The target is a secreted protein from Mycobacterium.

Target sequence: MTTIKVLRAAALGVLAANMTLLASTPVDAGPPDWCTSVTAPDNQLTPCYRSYTLGQSWARQAFLHETTSVGKRPRDVIGTAQQAADFCRAGLLQVPSELRPDQRAFLMGCAEVLGGLAESHGIKW

Starting nanobody, numbered sequentially along the chain: QVQLQESGGGLVQAGGSLRLSCAASGSTSFLFASGWYRQAPGKEREFVATIALNDITTYADSVKGRFTISRDNAKNTVYLQMNSLKPEDTAVYYCAVIPLVSPSYGEPPGYWGQGTQVTVSS

Predicted starting complex, target first:
Amino acid sequence: MTTIKVLRAAALGVLAANMTLLASTPVDAGPPDWCTSVTAPDNQLTPCYRSYTLGQSWARQAFLHETTSVGKRPRDVIGTAQQAADFCRAGLLQVPSELRPDQRAFLMGCAEVLGGLAESHGIKW
Amino acid sequence: QVQLQESGGGLVQAGGSLRLSCAASGSTSFLFASGWYRQAPGKEREFVATIALNDITTYADSVKGRFTISRDNAKNTVYLQMNSLKPEDTAVYYCAVIPLVSPSYGEPPGYWGQGTQVTVSS
Repeated sequence: MTTIKVLRAAALGVLAANMTLLASTPVDAGPPDWCTSVTAPDNQLTPCYRSYTLGQSWARQAFLHETTSVGKRPRDVIGTAQQAADFCRAGLLQVPSELRPDQRAFLMGCAEVLGGLAESHGIKW
Repeated sequence: QVQLQESGGGLVQAGGSLRLSCAASGSTSFLFASGWYRQAPGKEREFVATIALNDITTYADSVKGRFTISRDNAKNTVYLQMNSLKPEDTAVYYCAVIPLVSPSYGEPPGYWGQGTQVTVSS
């Protein structure tokens, strides 16, 4: 149903602007075009891609924690686009400085996961 | 509360290897980041290595290529494989973790182990 293009556009612009964040999109949409996964020729993961996947991982685990361990309903965690954006920004603030995260990439990865979680729980933003 | 149990330290000759383990227990559900630090006599505690949720690792320049951090999420345990050990690696090694916390909590607390002695003889 959903397309990666809508989520990428929303994550690039709307997450920074806060309001019309995210249409429905599949989980695992992949990194945006400006965030290549490996360097040539040494085939090392880029800092951008590492931050993108960190944002994805944080979002999955933090949402699970809030909805099972803390006991919040999904709609109370990510019921609005603003809540989702705030959730992702809070995650970015928890990243150890030694990792030197690419903030845009982290927020993109986080937003894509939350978009999929919202869809799976019947939440429209 | 998180409790950390380090093991694997000891005495080893230069060029040798050791593997440190740090098992986390208590009320932790998930660890956002785990790492190793070390403190030699008369020196400040220094960073050695970290590993985050997505297996992103970072190493101090002095240990790159010789030390490898890894983890086993099923056992909630983090490891430090130390190869090509030098006398300069002699220190007490501390495990440290940062739990994943609720977004409303603010900055998460860090937890430290009691340390395990590593001694590298010439």

Nothing here was measured experimentally: all structures and binding effects are computational predictions.

## Positions 54, 102 and 108

What does N54V/S102W/P108R do to the starting design? It makes a poorer predicted binder, so the template stays. In the original, the nanobody's Asn54 in CDR2 hydrogen-bonds to the target's Thr53 and Arg50 backbone. In CDR3, Ser102 hydrogen-bonds to target Glu66, and Pro108 rests against Gln94. Valine cannot supply the asparagine's side-chain bonds, and tryptophan is much bulkier than serine, but the mutant has no reliable pose to show which matters.

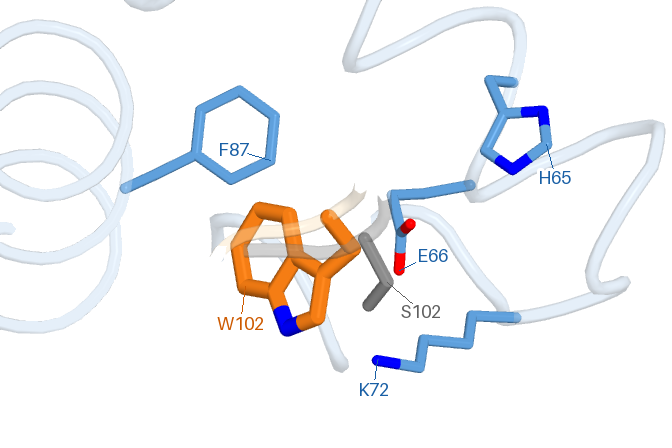
S102W, with the old side chain in gray, the new one in orange, and target His65, Glu66, Lys72 and Phe87 in blue. Here and below, any dashes link polar atoms that lie close in one sampled model; a bond that most other predictions lack is treated as absent in the text.

## The CDR1 phenylalanines and Gly106

How does F30Q/F32I/G106S fare? It is superior by the score and becomes the template. The nanobody's Phe30 lay against target Gln61 and Leu64, whereas Gln30 only grazes Gln61. Phe32 reached target Trp58, Gln94, Val95 and Pro96, of which Ile32 keeps Gln94. Ser106 gives up the glycine's faint touch on Gln94.

Elsewhere, the nanobody's Thr58 gains a hydrogen bond to target Arg50, while its Ile98 and Tyr105 meet target Pro96 and Leu93, respectively. Smaller CDR1 side chains may let the other loops settle closer.

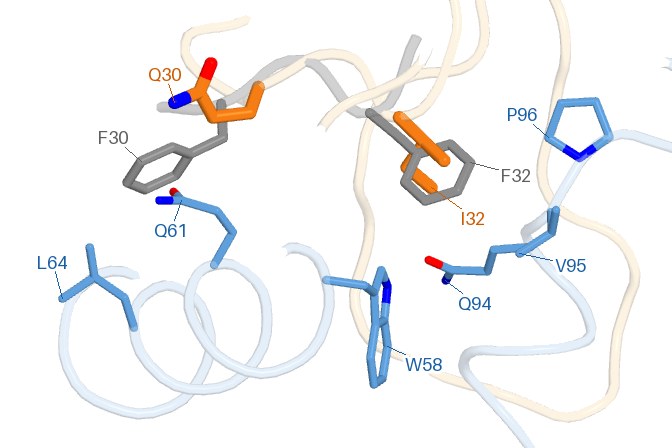
F32I and F30Q, with target Trp58, Gln61, Leu64, Gln94, Val95 and Pro96.

## The middle of CDR3

What happens with V101L/S102H/Y105V? The mutant is a far poorer predicted binder, with no dependable pose. In the template, the backbone of Val101 hydrogen-bonds to target Gln94, Ser102 bonds to Glu66, and Tyr105 lies across Arg89, Ala90 and Leu93. Histidine may be too large for the serine's site, and valine too short to cover the tyrosine's patch.

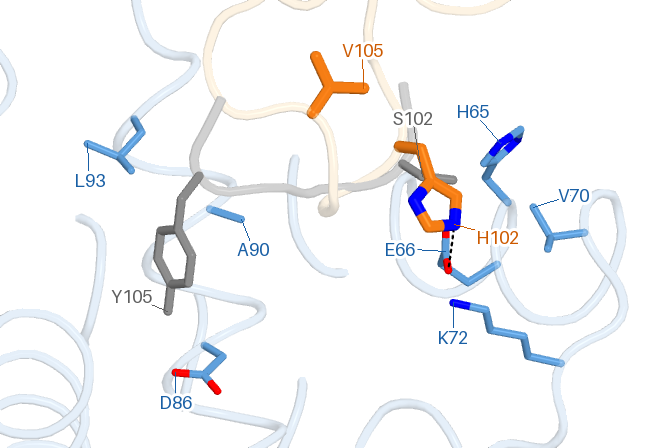
S102H and Y105V, with target residues including Glu66, Ala90 and Leu93.

## Polar residues in CDR2 and CDR3

And L53T/A96E/V101S? This combination is far inferior by the score, and its placement is uncertain. The template's Leu53 sits against Ser57, Trp58 and Gln61 on a target helix, a surface the shorter threonine would probably cover less well. Serine at 101 could in principle keep the backbone bond to target Gln94. The nanobody's Ala96 has no stable target contact, so any harm from glutamate there may be indirect.

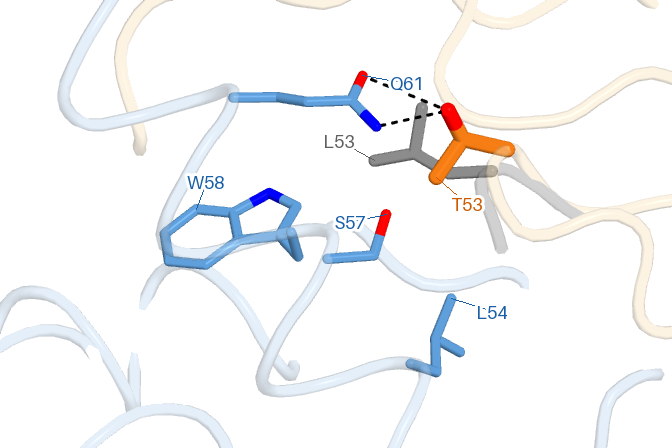
L53T, with target Leu54, Ser57, Trp58 and Gln61.

## Valine at 54 and 100

How does N54V/L100V compare with the template? It is a much poorer predicted binder, again without a trustworthy pose. Valine removes the amide through which the nanobody's Asn54 bonds to the target. It also shortens Leu100, which extends from CDR3 to target Gln61, Ala62 and His65. Either loss could be responsible.

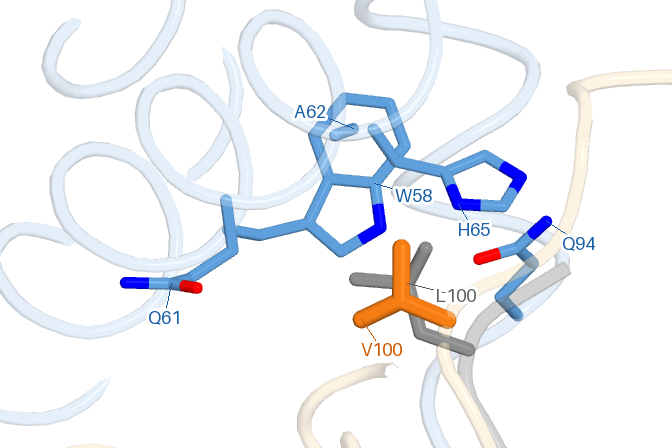
L100V, with target Trp58, Gln61, Ala62, His65 and Gln94.

## Threonine at 100

What does L100T do alone? The mutant is inferior by the score. Where leucine nestled against target Gln61, Ala62 and His65, threonine only brushes Trp58 and Gln94. Target Trp58 also loses the nanobody's Leu53 and picks up Ile32. This site seems to need leucine's nonpolar reach, which would fit the result with the similarly short valine.

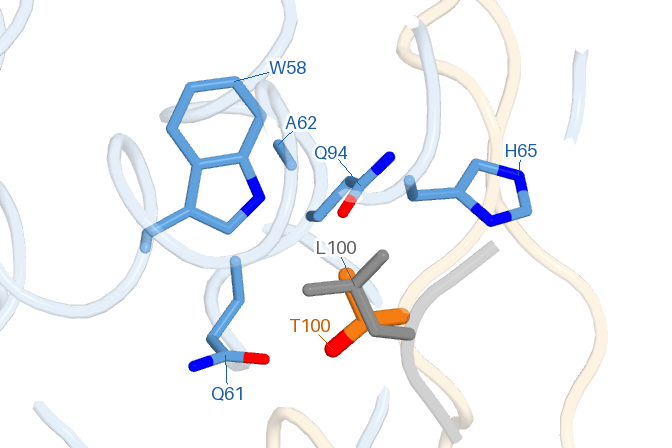
L100T, with target Trp58, Gln61, Ala62, His65 and Gln94.

## Threonine at 98

What about I98T, near the base of CDR3? It gives a better predicted binder and is carried forward. The nanobody's Ile98 touched target Ile4 and Pro96. Thr98 keeps only Pro96, while Ile32 in CDR1 gains contact with target Trp58. A small polar residue may let the neighboring loops fit better, though the contacts do not fully explain the gain.

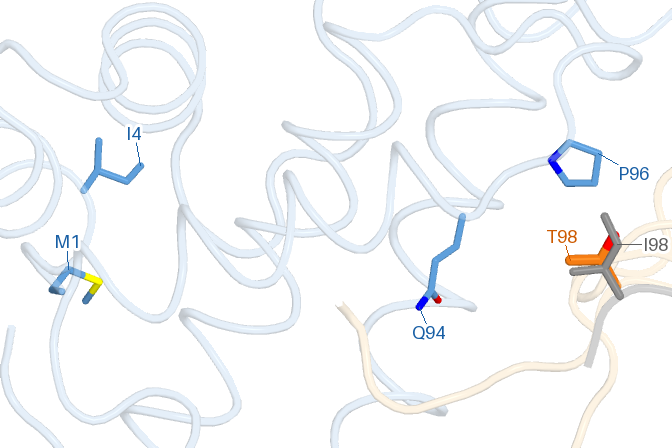
I98T, with target Met1, Ile4, Gln94 and Pro96.

## Glycine at 54, threonine at 100

Where does N54G/L100T land? Far below the template by the score, with no convincing pose. Glycine strips away the side chain that bonded to target Thr53 and the Arg50 backbone, and threonine shortens the residue facing Gln61, Ala62 and His65. L100T alone cost less on the previous template, which suggests that losing the nanobody's Asn54 adds to the damage.

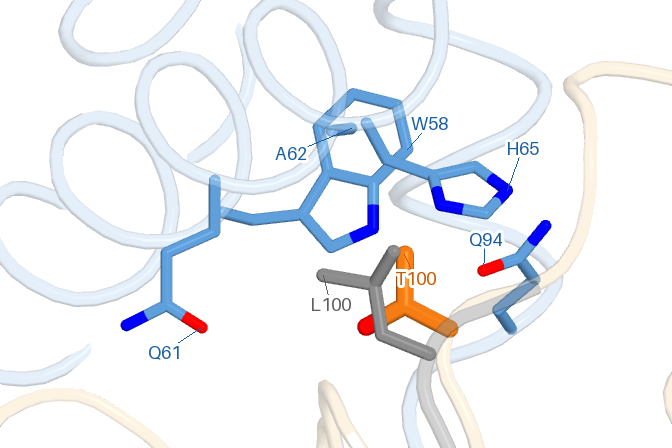
L100T, with target Trp58, Gln61, Ala62, His65 and Gln94.

## Positions 58 and 110

What comes of T58A/G110R? A better predicted binder, which takes over as the template. The nanobody's Thr58 was only skimming target Arg50 and Leu99, and alanine now packs against Leu99. Gly110 had no lasting contact, while Arg110 forms a salt bridge with target Glu98.

In exchange, the nanobody's Gln30 and Leu53 leave target Gln61, and Asn54 loses its bond to the Arg50 backbone. The charge pair plausibly helps, but neither substitution is tested alone.

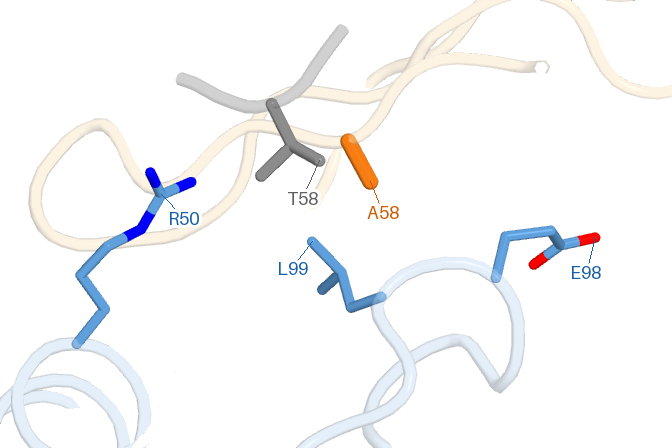
T58A, with target Arg50, Glu98 and Leu99.

## Leucine at 102 and 110

How does the design respond to S102L/R110L? It becomes far inferior by the score. Ser102 bonded to target Glu66 and, through its backbone, to Gln94, but Leu102 merely leans on Gln94. Leu110 loses the salt bridge to target Glu98 and finds no steady partner. The nanobody's Pro103 also leaves target Trp58 and Glu66. Depriving both glutamates of their polar partners is a likely cause.

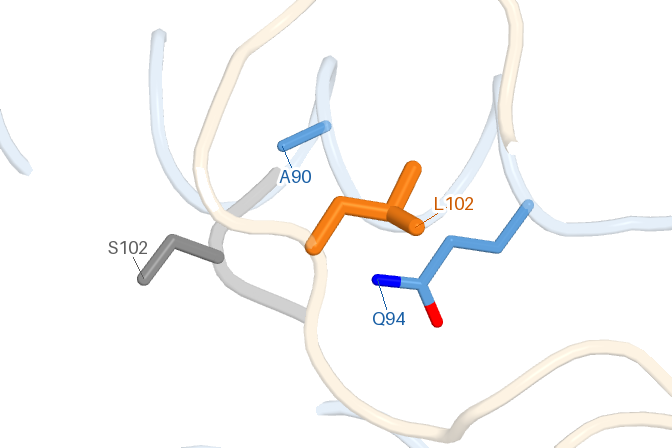
S102L, with the old binder overlaid on the new pose, beside target Ala90 and Gln94.

## An aspartate and two aromatics

What is the effect of I56D/T98F/P103Y? The result is a poorer predicted binder. In CDR2, Asp56 keeps the isoleucine's contact with target Arg50 and adds a salt bridge. Phe98 sits more firmly on target Pro96 than threonine did. However, Pro103 fitted against target Trp58, Glu66, Phe87 and Ala90, and Tyr103 only grazes Glu66. The nanobody's Leu53 and Leu100 also lose target Trp58 and His65, respectively. The lost packing may outweigh the new charge pair.

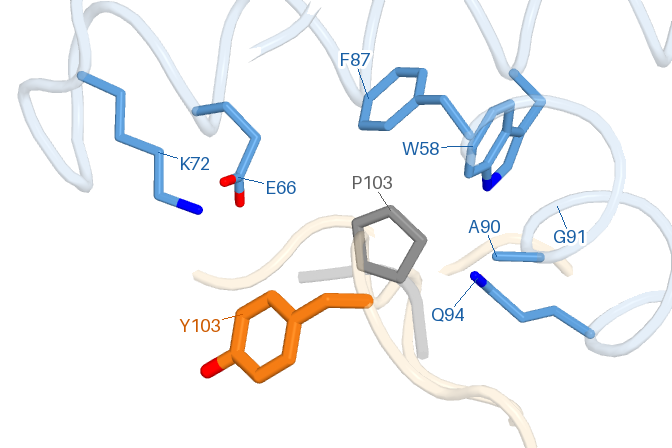
P103Y, with target residues including Trp58, Glu66, Phe87 and Ala90.

## Larger side chains at 53, 58 and 101

How does L53Q/A58I/V101L turn out? By the score it is inferior to the template. The nanobody's Gln53 keeps leucine's contacts with target Ser57 and Trp58, adds Leu54 and hydrogen-bonds to the Trp58 backbone. Ile58 meets target Leu99 as alanine did, and Leu101, like valine, hardly reaches His65 and Gln94. The nanobody's Thr57 loses a backbone bond to target Arg50, but Asn54 regains its bond there. These contacts offer no clear explanation.

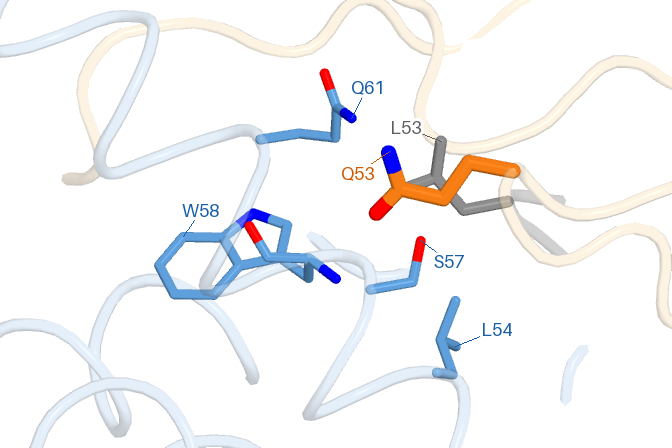
L53Q, with target Leu54, Ser57, Trp58 and Gln61.

## Hydroxyls at 56, 58 and 102

What does I56T/A58Y/S102T bring? The mutant is superior by the score, and all three substitutions enter the template. Thr56 retains the isoleucine's contact with target Arg50, and Tyr58 spans Arg50 and Leu99, where alanine reached only Leu99. Thr102 preserves serine's bonds to target Glu66 and Gln94 and also packs against Glu66, presumably helped by its extra methyl group.

The nanobody's Gln30 and Leu53 return to target Gln61, and Asn54 again bonds to the Arg50 backbone, though Ala52 and Pro103 lose target Leu99 and Glu66, respectively. The credit cannot be divided among the substitutions.

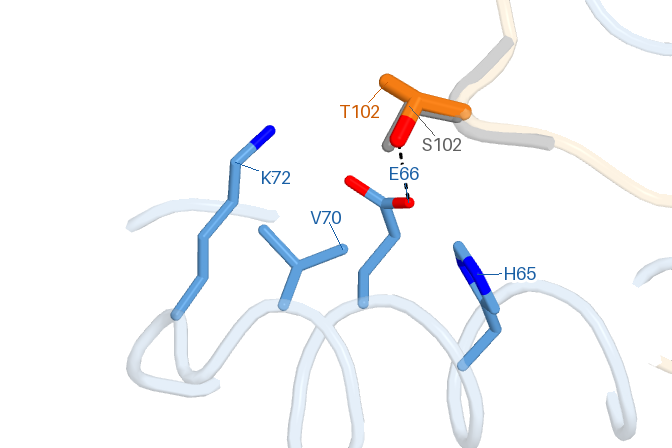
S102T, with target His65, Glu66, Val70 and Lys72.

## Two valines and a lysine

How does T98V/P103V/R110K compare? It is a poorer predicted binder. Val98 skims target Gln94 and Pro96 just as threonine did, and Lys110 keeps the salt bridge to target Glu98. The clearest change is at 103, where proline's packing against target Trp58, Phe87 and Ala90 shrinks to a light touch on Ala90.

The nanobody's Val101 and Thr102 gain contacts, but Leu100 loses target Gln61 and His65, and Tyr105 loses Arg89. Proline's ring may both fill its site and hold CDR3 in shape, consistent with the tyrosine result.

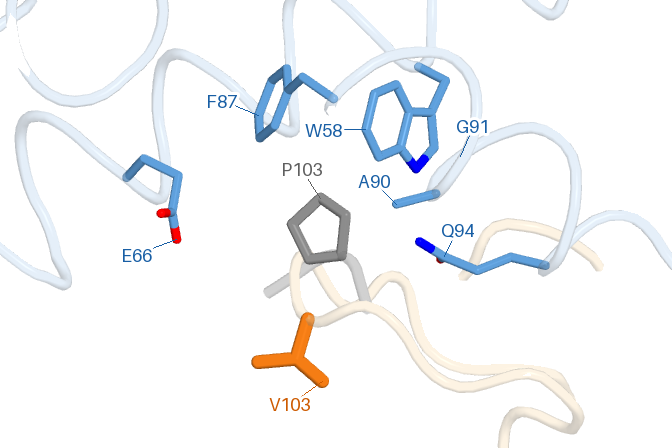
P103V, with target residues including Trp58, Phe87 and Ala90.

## Leucine at 33 and 58

What follows from A33L/Y58L? The pair is inferior by the score. In CDR1, Leu33 extends alanine's contact with target Pro96 to Glu98 and Leu99. Leu58 touches target Arg50 and Leu99, as tyrosine did. The nanobody's Pro103 regains target Glu66, but its Thr50 loses Leu99. Leu33 might crowd that corner, although the contacts leave the cause unclear.

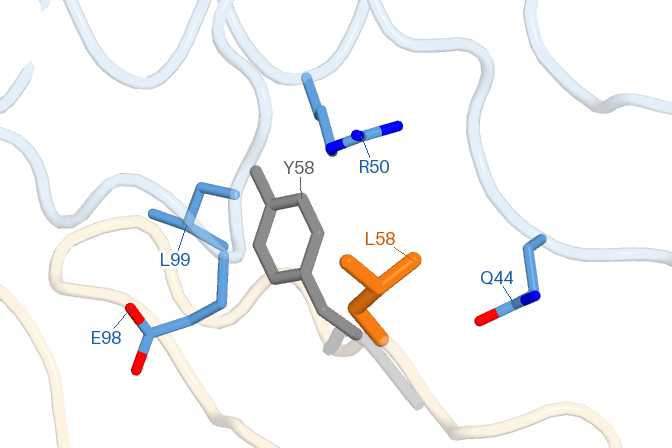
Y58L, with target Gln44, Arg50, Glu98 and Leu99.

## Positions 33, 58 and 101

What does A33G/Y58T/V101F do? Predicted binding is much poorer. Without alanine's methyl group, Gly33 scarcely reaches target Pro96. The nanobody's Thr58 gives up tyrosine's contact with target Arg50 and only brushes Glu98 and Leu99. Phe101 makes a backbone bond to target Gln94, which valine only grazed, but its neighbors Leu100 and Pro103 lose target His65 and Trp58, respectively. Packing appears to loosen across all three loops.

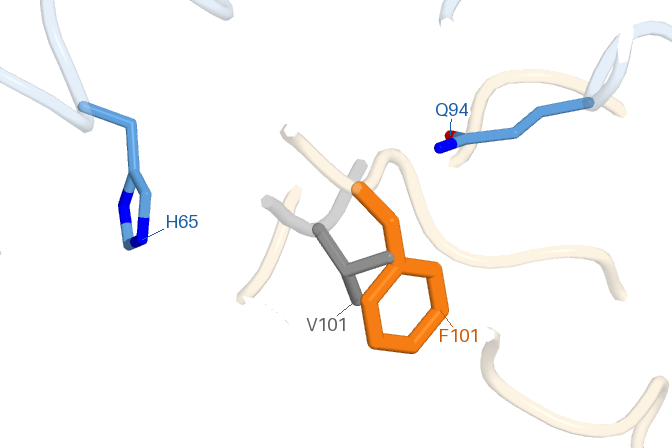
V101F, with target His65 and Gln94.

## What this target wants

The best design is the I56T/A58Y/S102T mutant, which also inherits F30Q, F32I, I98T, G106S and G110R. It is a far better predicted binder than the starting nanobody, and its interface is modelled with confidence.

Final sequence: QVQLQESGGGLVQAGGSLRLSCAASGSTSQLIASGWYRQAPGKEREFVATIALNDTTYYADSVKGRFTISRDNAKNTVYLQMNSLKPEDTAVYYCAVTPLVTPSYSEPPRYWGQGTQVTVSS

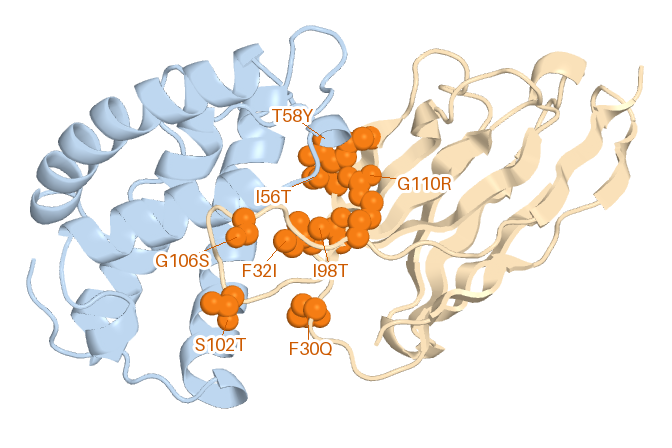
The final complex, with the target in pale blue, the nanobody in pale orange and side chains that differ from the start as orange spheres.

In CDR3, the predictions favor leucine at 100 against the target helix bearing Trp58, Gln61 and His65, a small hydroxyl residue at 102 for target Glu66, and proline at 103 against Trp58 and Phe87. They also favor threonine at 98, tyrosine at 105 over target Arg89 and Leu93, and a positive charge at 110. Arginine there pairs with target Glu98, which the framework's Tyr37 and Phe47 also contact.

In CDR2, the preferred set is Leu53 on target Trp58, Asn54 bonding to target Thr53 and the Arg50 backbone, Thr56 beside Arg50, and Tyr58 across Arg50 and Leu99. CDR1 does well with modest side chains: Gln30, Ile32 and Ala33.

The predictions argue against shortening Leu100, removing the Asn54 amide, putting bulk at 102 or replacing Pro103. Only the substitutions at 98 and 100 are tested singly, so the other preferences are inferred from combinations. An extra contact or salt bridge is no guarantee of better predicted binding, especially when the packing around target Trp58 and His65 is lost.